# Mutating an antibody Fv against a DUF3791 protein

The target was a small DUF3791 domain-containing protein from Prevotellaceae. The site addressed by the antibody was mostly helical, with a short loop running between the helices and acidic side chains lying beside hydrophobic patches.

Target sequence: MDLTHNIIEYVNCCVGAFANRFKLTLAQSYAYLRRFKGIDFLIDCYAAEHTLSIEDVVEDIMLLCQKNGGRVGC

Starting Fv: VH: EVQLVQSGAEVKKPGESLKISCKGSGYTSDKYSIGWVRQMPGKGLEWMGIIAVYGDFTRYSPSFQGQVTISADKSITTAYLQWSSLKASDTAMYYCARRGEQALFAYWGQGTLVTVSS VL: DIVMTQTPLSSPVTLGQPASISCRSSQSLLVFVGYNGLSWLQQRPGQPPRLLIYDATNRLSGVPDRFSGSGAGTDFTLKISRVEAEDVGVYYCMQTFQRPFTFGGGTKVEIK

This is the structural model for those sequences.
């Protein structure tokens, strides 16, 4: 299974975890993470993020999105 | 080829400030992270923290939070580790490491020996 | 913090013979997408650490195939199928599952 497929699968799992953590629908979570560069972050930093526990990943994308103007988790 | 070149050895006194550097070459992307690792004389490895240059955020080990500052200058592909006030217990070898495509800590600098003595 | 326990502390090996290093974590390193957040590093005398294995089993490009990683969850093993003189050094496991990242205490491989 190639790296691109693994990244896509990983991103989808992270979108779900973020939705669960912050009580969003999957659609809301995806739109938010796309808008505030959370999806871009997960793709670009896959090497650093993909080994982390779910709690650490969700916190990383929450803080990254806040730096880009997002308000979830404030 | 990715290379990390660290600044030279330092001999300091307690209370002095210090900033050591880790200059990268052989890569054109600014989408990387740099971690710092301490090795006290005759001891094992300790993770100090990481800076994700892409996301412009930093994570510290709780043991080092408030004790050091990790920063980067993207324009010269350089990461920094700095102390505002050195202690004798800061005497150690300090390594920087960069992630690769699939692995954290794929590339390592040669190390910077910091000696702090009264 | 996750405690990483390595055994043995020292592994004297006859040149050309295999070596096996064990690493145990205080909690599972299994990631929610099926990876294990475990790496193996080599530190030759007087040199910086060098990454050998990532995600418990994946050999980094340029690492000789005599090095192999296995295990999952809490129990991991690094094997060197035939030890060469250049393999002398200290080997560390490192977990990248939960911050702070932590290392095992190291295993010294030496020629007897």
């Amino acid at each position: 299974m190639d790296l691109t497929h693994n990244i896509i699968e990983y991103v989808n799992c992270c979108v779900g975890a973020f939705a669960n953590r912050f009580k969003l629908t999957l659609a809301q979570s995806y739109a938010y993470l796309r808008r505030f560069k959370g999806i871009d972050f997960l793709i670009d930093c896959y090497a650093a993020e993909h080994t982390l526990s779910i709690e650490d990943v969700v916190e990383d994308i929450m803080l990254l999105c806040q730096k880009n103007g997002g308000r979830v988790g404030c | 080829e990715v290379q990390l070149v660290q600044s030279g050895a330092e001999v300091k006194k307690p209370g002095e400030s210090l900033k050591i550097s880790c200059k990268g070459s052989g890569y054109t992307s600014d989408k990387y992270s740099i971690g710092w690792v301490r090795q006290m004389p005759g001891k094992g490895l300790e993770w100090m923290g990481i800076i994700a240059v892409y996301g412009d955020f930093t994570r510290y080990s709780p043991s080092f939070q408030g004790q050091v500052t990790i920063s980067a200058d993207k324009s010269i592909t350089t990461a920094y580790l700095q102390w505002s006030s050195l202690k004798a217990s800061d005497t150690a070898m300090y390594y920087c490491a960069r992630r690769g495509e699939q692995a954290l800590f794929a590339y390592w600098g040669q190390g910077t020996l910091v000696t702090v003595s009264s | 913090d996750i405690v990483m326990t390595q055994t043995p502390l020292s592994s004297p090996v006859t040149l050309g013979q295999p070596a096996s290093i064990s690493c145990r974590s205080s909690q599972s390193l299994l990631v929610f997408v099926g990876y294990n957040g475990l790496s193996w590093l080599q530190q030759r005398p007087g040199q910086p650490p060098r990454l050998l294995i990532y995600d418990a089993t994946n050999r980094l490009s340029g690492v000789p195939d005599r090095f192999s990683g296995s295990g999952a969850g809490t129990d991991f093993t690094l094997k060197i199928s035939r030890v060469e003189a250049e393999d002398v050094g200290v080997y560390y496991c490192m977990q990248t599952f939960q911050r702070p990242f932590t290392f095992g205490g190291g295993t010294k491989v030496e020629i007897k």

All structures and binding outcomes here were computed predictions, and none was measured in an assay. Numbering is sequential along each chain. Antibody residues are marked VH or VL, and unmarked residues belong to the target.

In the starting model, VL gathered around the target loop, T51 to S53, and reached across to Y10 and C13. VH lay against F41, D44, A47 and A48, and both chains formed salt bridges with D60. Each variant was compared with the baseline, the best design up to that point.

## VH Q102K

This CDR-H3 mutation was predicted to destabilize the complex. The glutamine had rested against target L3, whereas the lysine left it and only grazed A47 and H50. It probably gave up useful packing for a charge with no acidic partner.

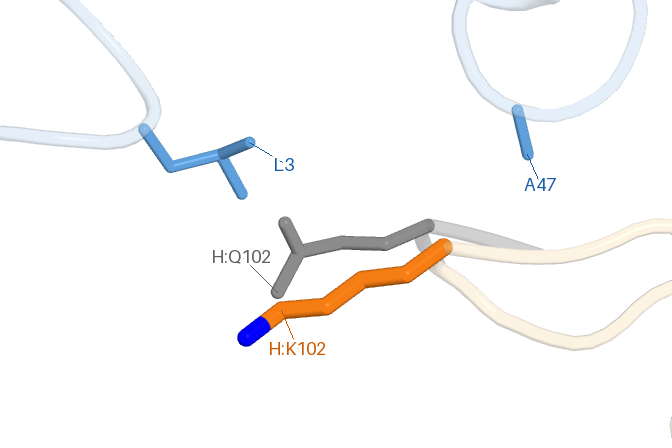
VH Q102K, with the old side chain in gray, the new one in orange, and target L3 and A47 in blue. Each close-up shows one of several predicted models, with close polar atoms joined by dashes; the description keeps to bonds found in a majority of the models.

## VL V31Y

With tyrosine at this CDR-L1 position, the modelled interface deteriorated. Valine had sat against T51, and the ring reached H50 as well. However, VH Y54 lost D44, and VH R99 lost both its hydrogen bond to the D44 backbone and its contact with A47. Accommodating the ring may have shifted VH on the target.

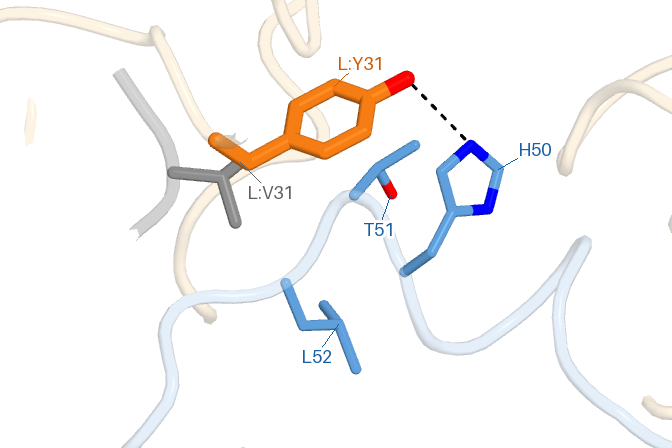
VL V31Y beside target H50, T51 and L52.

## VL Q98L

Leucine here in CDR-L3 was predicted to destabilize the complex severely. The glutamine had only brushed D56, yet the variant could not be placed reliably on the target. So slight a contact does not explain so large an effect.

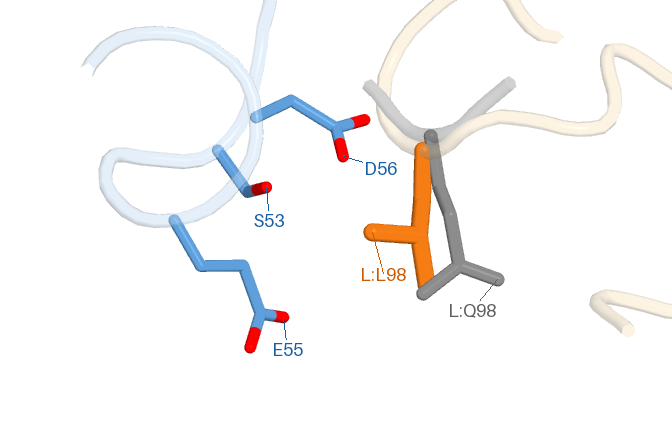
VL Q98L with target S53, E55 and D56.

## VL R99H

The modelled interface deteriorated sharply with histidine at the adjacent position. Arginine had formed salt bridges with E49 and D60, while its backbone hydrogen-bonded to D56. The variant had no dependable binding geometry, perhaps because histidine was too short to reach across this acidic patch.

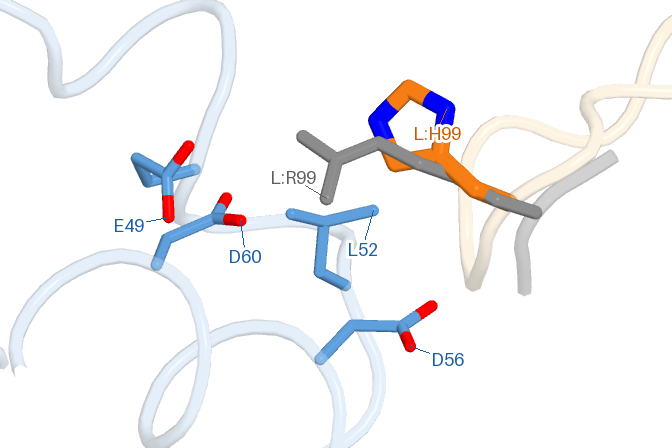
VL R99H laid onto the baseline's pose, with target E49, L52, D56 and D60.

## VH Y54S

Serine at this CDR-H2 position was predicted to stabilize the complex, and the variant became the baseline. Tyrosine had leaned on D44, while serine only skimmed D44 and C45. Elsewhere, VH E101 gained packing against L3, and VL Y35 lost its hydrogen bond to N6. A small hydroxyl side chain may have suited this acidic surface better than a ring, letting the Fv settle differently.

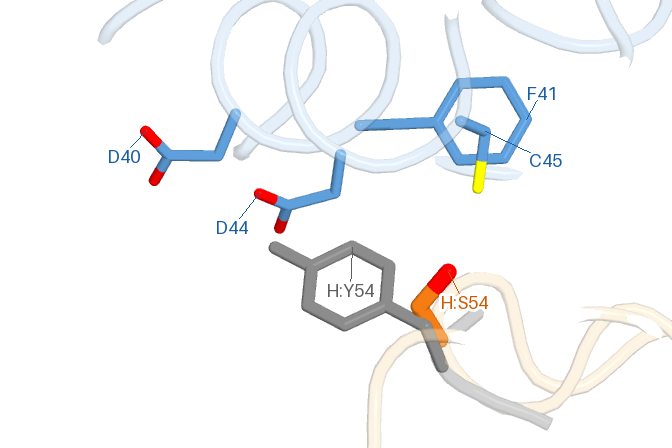
VH Y54S near target D40, F41, D44 and C45.

## VL F32D

This CDR-L1 mutation made the modelled interface deteriorate greatly. Phenylalanine had nestled among Y10, C13 and I54, but aspartate kept only a marginal contact with I54. VL V33 also lost Y10, and the VL R99 backbone lost its hydrogen bond to D56. A carboxylate is costly to strip of water and was probably a poor match for this hydrophobic patch.

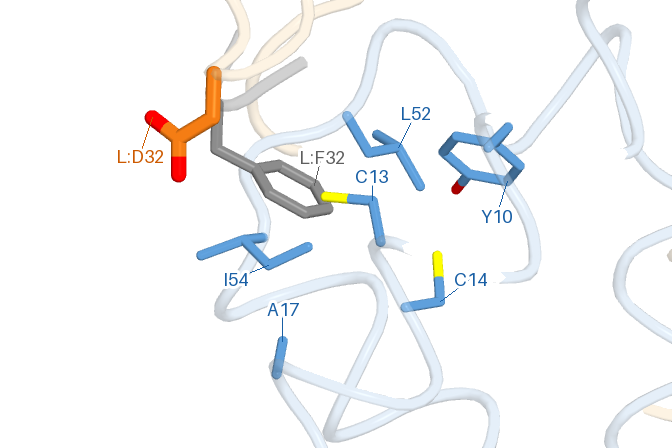
VL F32D with target Y10, C13, C14, A17, L52 and I54.

## VL F97S

Replacing this CDR-L3 phenylalanine with serine was predicted to destabilize the complex strongly. The main-chain hydrogen bond with S53 survived, but the packing against that residue disappeared. VL V31 picked up a contact with L52, which did not compensate. The backbone bond alone seemed insufficient without a side chain covering the loop.

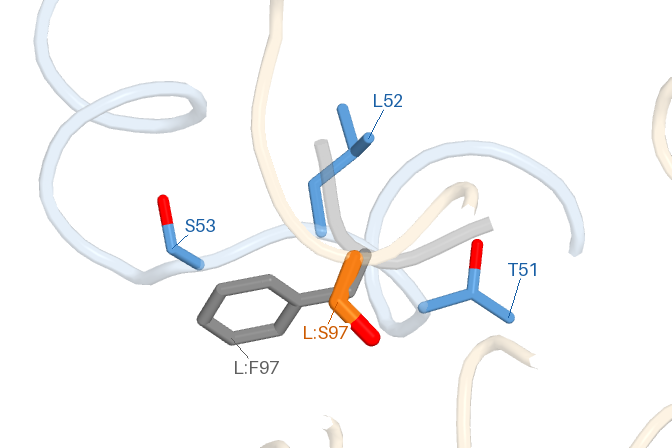
VL F97S alongside target T51, L52 and S53.

## VH A103G

The modelled interface deteriorated markedly when this CDR-H3 alanine lost its methyl group. Alanine had only just reached A47, and glycine made no persistent contact. VH E101 and VH Q102 both came away from L3, and VH K31 stopped packing against D44. Glycine's backbone freedom may have loosened the loop that positioned its neighbours.

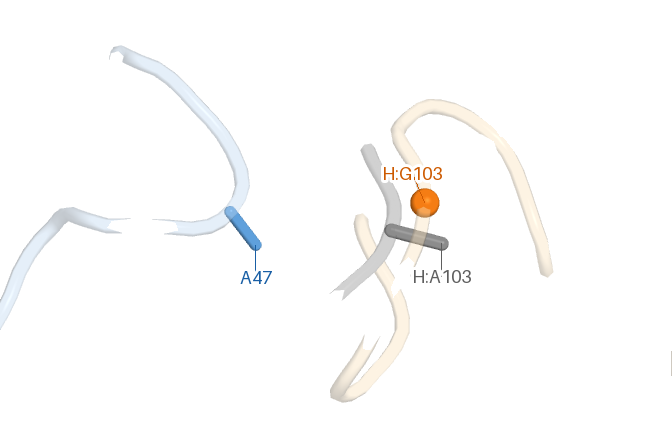
VH A103G and target A47.

## VL V31W

Tryptophan in place of this valine was predicted to destabilize the complex severely. Valine had fitted against T51, whereas the variant yielded no trustworthy pose. Together with the tyrosine result, this suggested little room for a large ring beside the target loop.

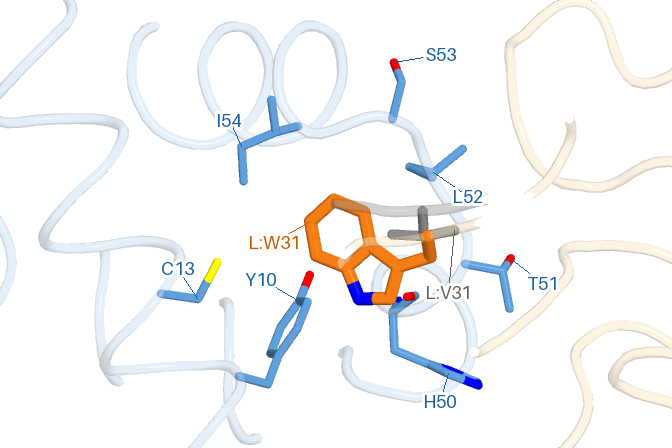
VL V31W with target Y10, C13 and H50 through I54.

## VL Y35E

With glutamate at this CDR-L1 position, the modelled interface deteriorated badly. Tyrosine had hydrogen-bonded to Y46 and lain against H50, while glutamate scarcely met H50. VL F97 gained L52, but packing was lost between VL D55 and H50, VL V33 and C13, and VH E101 and L3. The flexible acid apparently could not replace a ring that both packed and presented a hydroxyl.

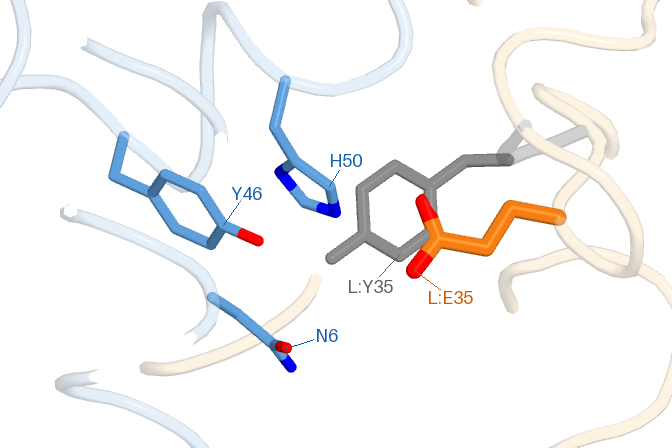
VL Y35E near target N6, Y46 and H50.

## VH G55A

Adding a methyl group here in CDR-H2 improved the modelled interface, and the mutation joined VH Y54S in the baseline. Like glycine, alanine made only glancing contact with F41, L64 and K67. The gains lay next door: VH D56 formed a salt bridge with K67, and VH F57 extended its packing to L63 and L64. Alanine probably restrained the loop in a shape that suited this helix.

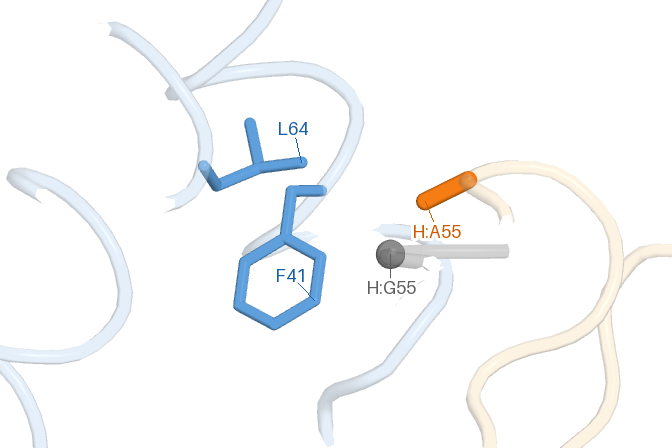
VH G55A with target F41 and L64.

## VL V31N

Asparagine was predicted to stabilize the complex and was carried into the baseline. Where valine had simply rested on T51, asparagine hydrogen-bonded to the backbone of H50, T51 and L52 and packed against the latter two. VL F32 also gained S53, VL Y35 gained T51, and VL R99 added a hydrogen bond to the D56 backbone. A compact amide can both donate and accept hydrogen bonds, which likely suited the loop's exposed main chain.

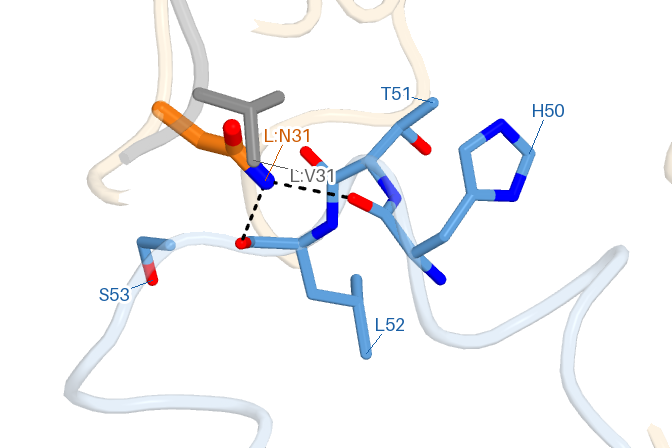
VL V31N beside target H50, T51, L52 and S53.

## VH L104S

The modelled interface deteriorated with serine at this CDR-H3 position. Leucine had covered A48, but serine found no lasting partner. VH R99 moved from D44 and A47 to A48, and VH Q102 lost L3. New contacts from VH A55 to F41 and K67 did not make up the difference, suggesting that leucine's nonpolar bulk helped seat CDR-H3.

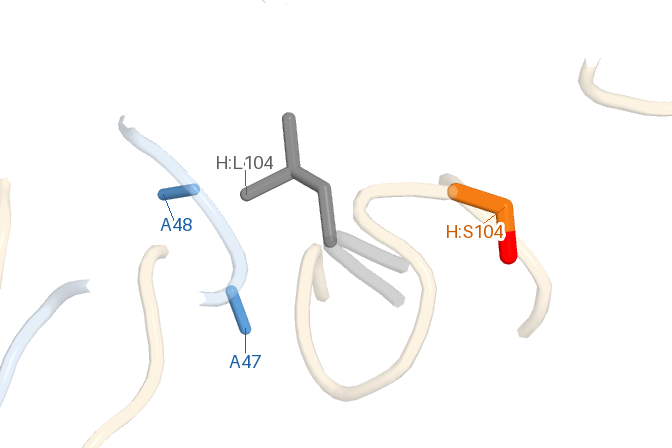
VH L104S with target A47 and A48.

## VL R99Y

Tyrosine left the predicted stability about the same, so the baseline kept arginine. The salt bridge with D60 became a hydrogen bond, and the ring lay against L52, D56 and D60. The residue's own backbone still bonded to D56, although the bond to the D56 main chain was gone. Positive charge thus seemed dispensable in this baseline, provided the side chain could reach D60.

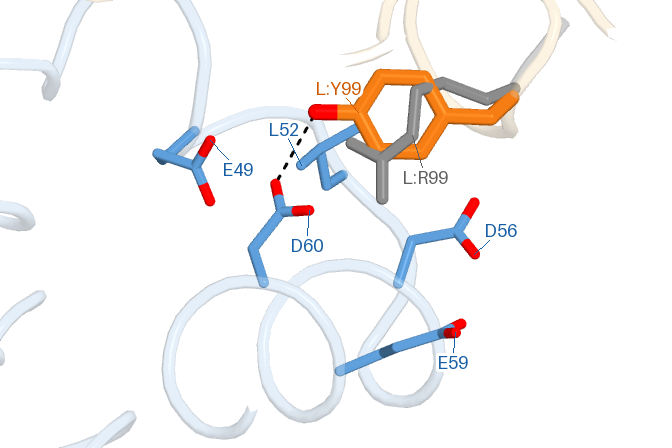
VL R99Y among target E49, L52, D56, E59 and D60.

## VL F97H

The modelled interface was essentially unchanged by histidine, and phenylalanine stayed. Both rings packed against S53 and preserved the main-chain hydrogen bond with it. Set beside the serine result, this suggested that a flat ring mattered more than strong hydrophobicity.

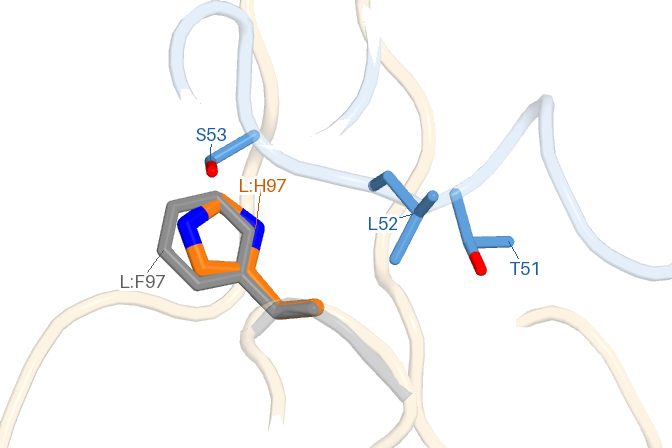
VL F97H alongside target T51, L52 and S53.

## VL G37D

This CDR-L1 mutation was predicted to destabilize the complex greatly. Glycine had hardly touched T51, whereas aspartate pressed against it and hydrogen-bonded to the L52 backbone. VH A52 gained C45 and VH A55 gained F41 and K67, but VH R99 lost D44 and A47, and VH Q102 lost L3. Crowding a charge against the loop may have tilted the Fv and cost more than the new contacts returned.

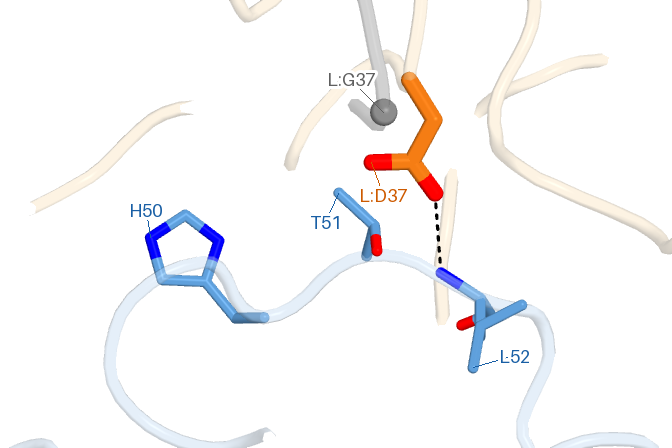
VL G37D with target H50, T51 and L52.

## The best design and what the target favored

The best design combined VH Y54S, VH G55A and VL V31N, and its modelled interface was greatly improved over the starting one.

Final Fv: VH: EVQLVQSGAEVKKPGESLKISCKGSGYTSDKYSIGWVRQMPGKGLEWMGIIAVSADFTRYSPSFQGQVTISADKSITTAYLQWSSLKASDTAMYYCARRGEQALFAYWGQGTLVTVSS VL: DIVMTQTPLSSPVTLGQPASISCRSSQSLLNFVGYNGLSWLQQRPGQPPRLLIYDATNRLSGVPDRFSGSGAGTDFTLKISRVEAEDVGVYYCMQTFQRPFTFGGGTKVEIK

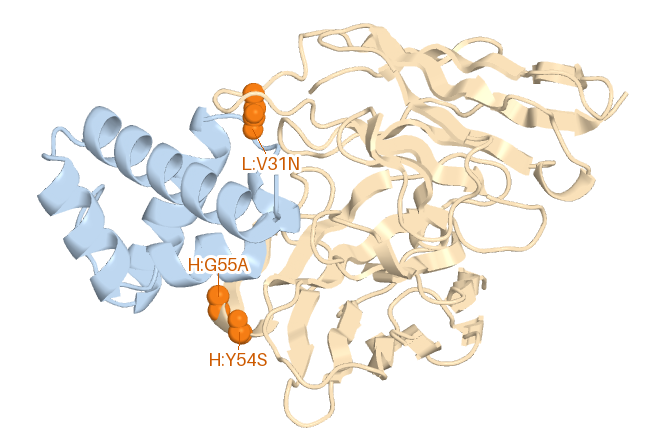
The whole final complex, with the target in pale blue, the Fv in pale orange, and the side chains that differ from the start as orange spheres.

The predictions favored a close fit to the target from H50 to S53. That meant a compact amide at VL 31 to bond with the backbone, a ring such as phenylalanine or histidine at VL 97, and tyrosine at VL 35 against Y46 and H50. On the flanks, they favored a hydrophobic ring at VL 32 for the patch around C13 and I54, and a long hydrogen-bond donor, arginine or tyrosine, at VL 99 for D60.

In VH, the preferred arrangement had serine at VH 54 and alanine at VH 55, with VH F57 against F41, L63 and L64, and VH D56 paired with K67. Glutamine at VH 102, alanine at VH 103 and leucine at VH 104 appeared to hold CDR-H3 against L3, A47 and A48.

The predictions disfavored large rings at VL 31, acids at VL 32, VL 35 and VL 37, serine at VL 97 or VH 104, and glycine at VH 103. They also went against leucine at VL 98, histidine at VL 99 and lysine at VH 102. Added contacts at the mutated residue were an unreliable guide, particularly when CDR-H3 lost its own in exchange.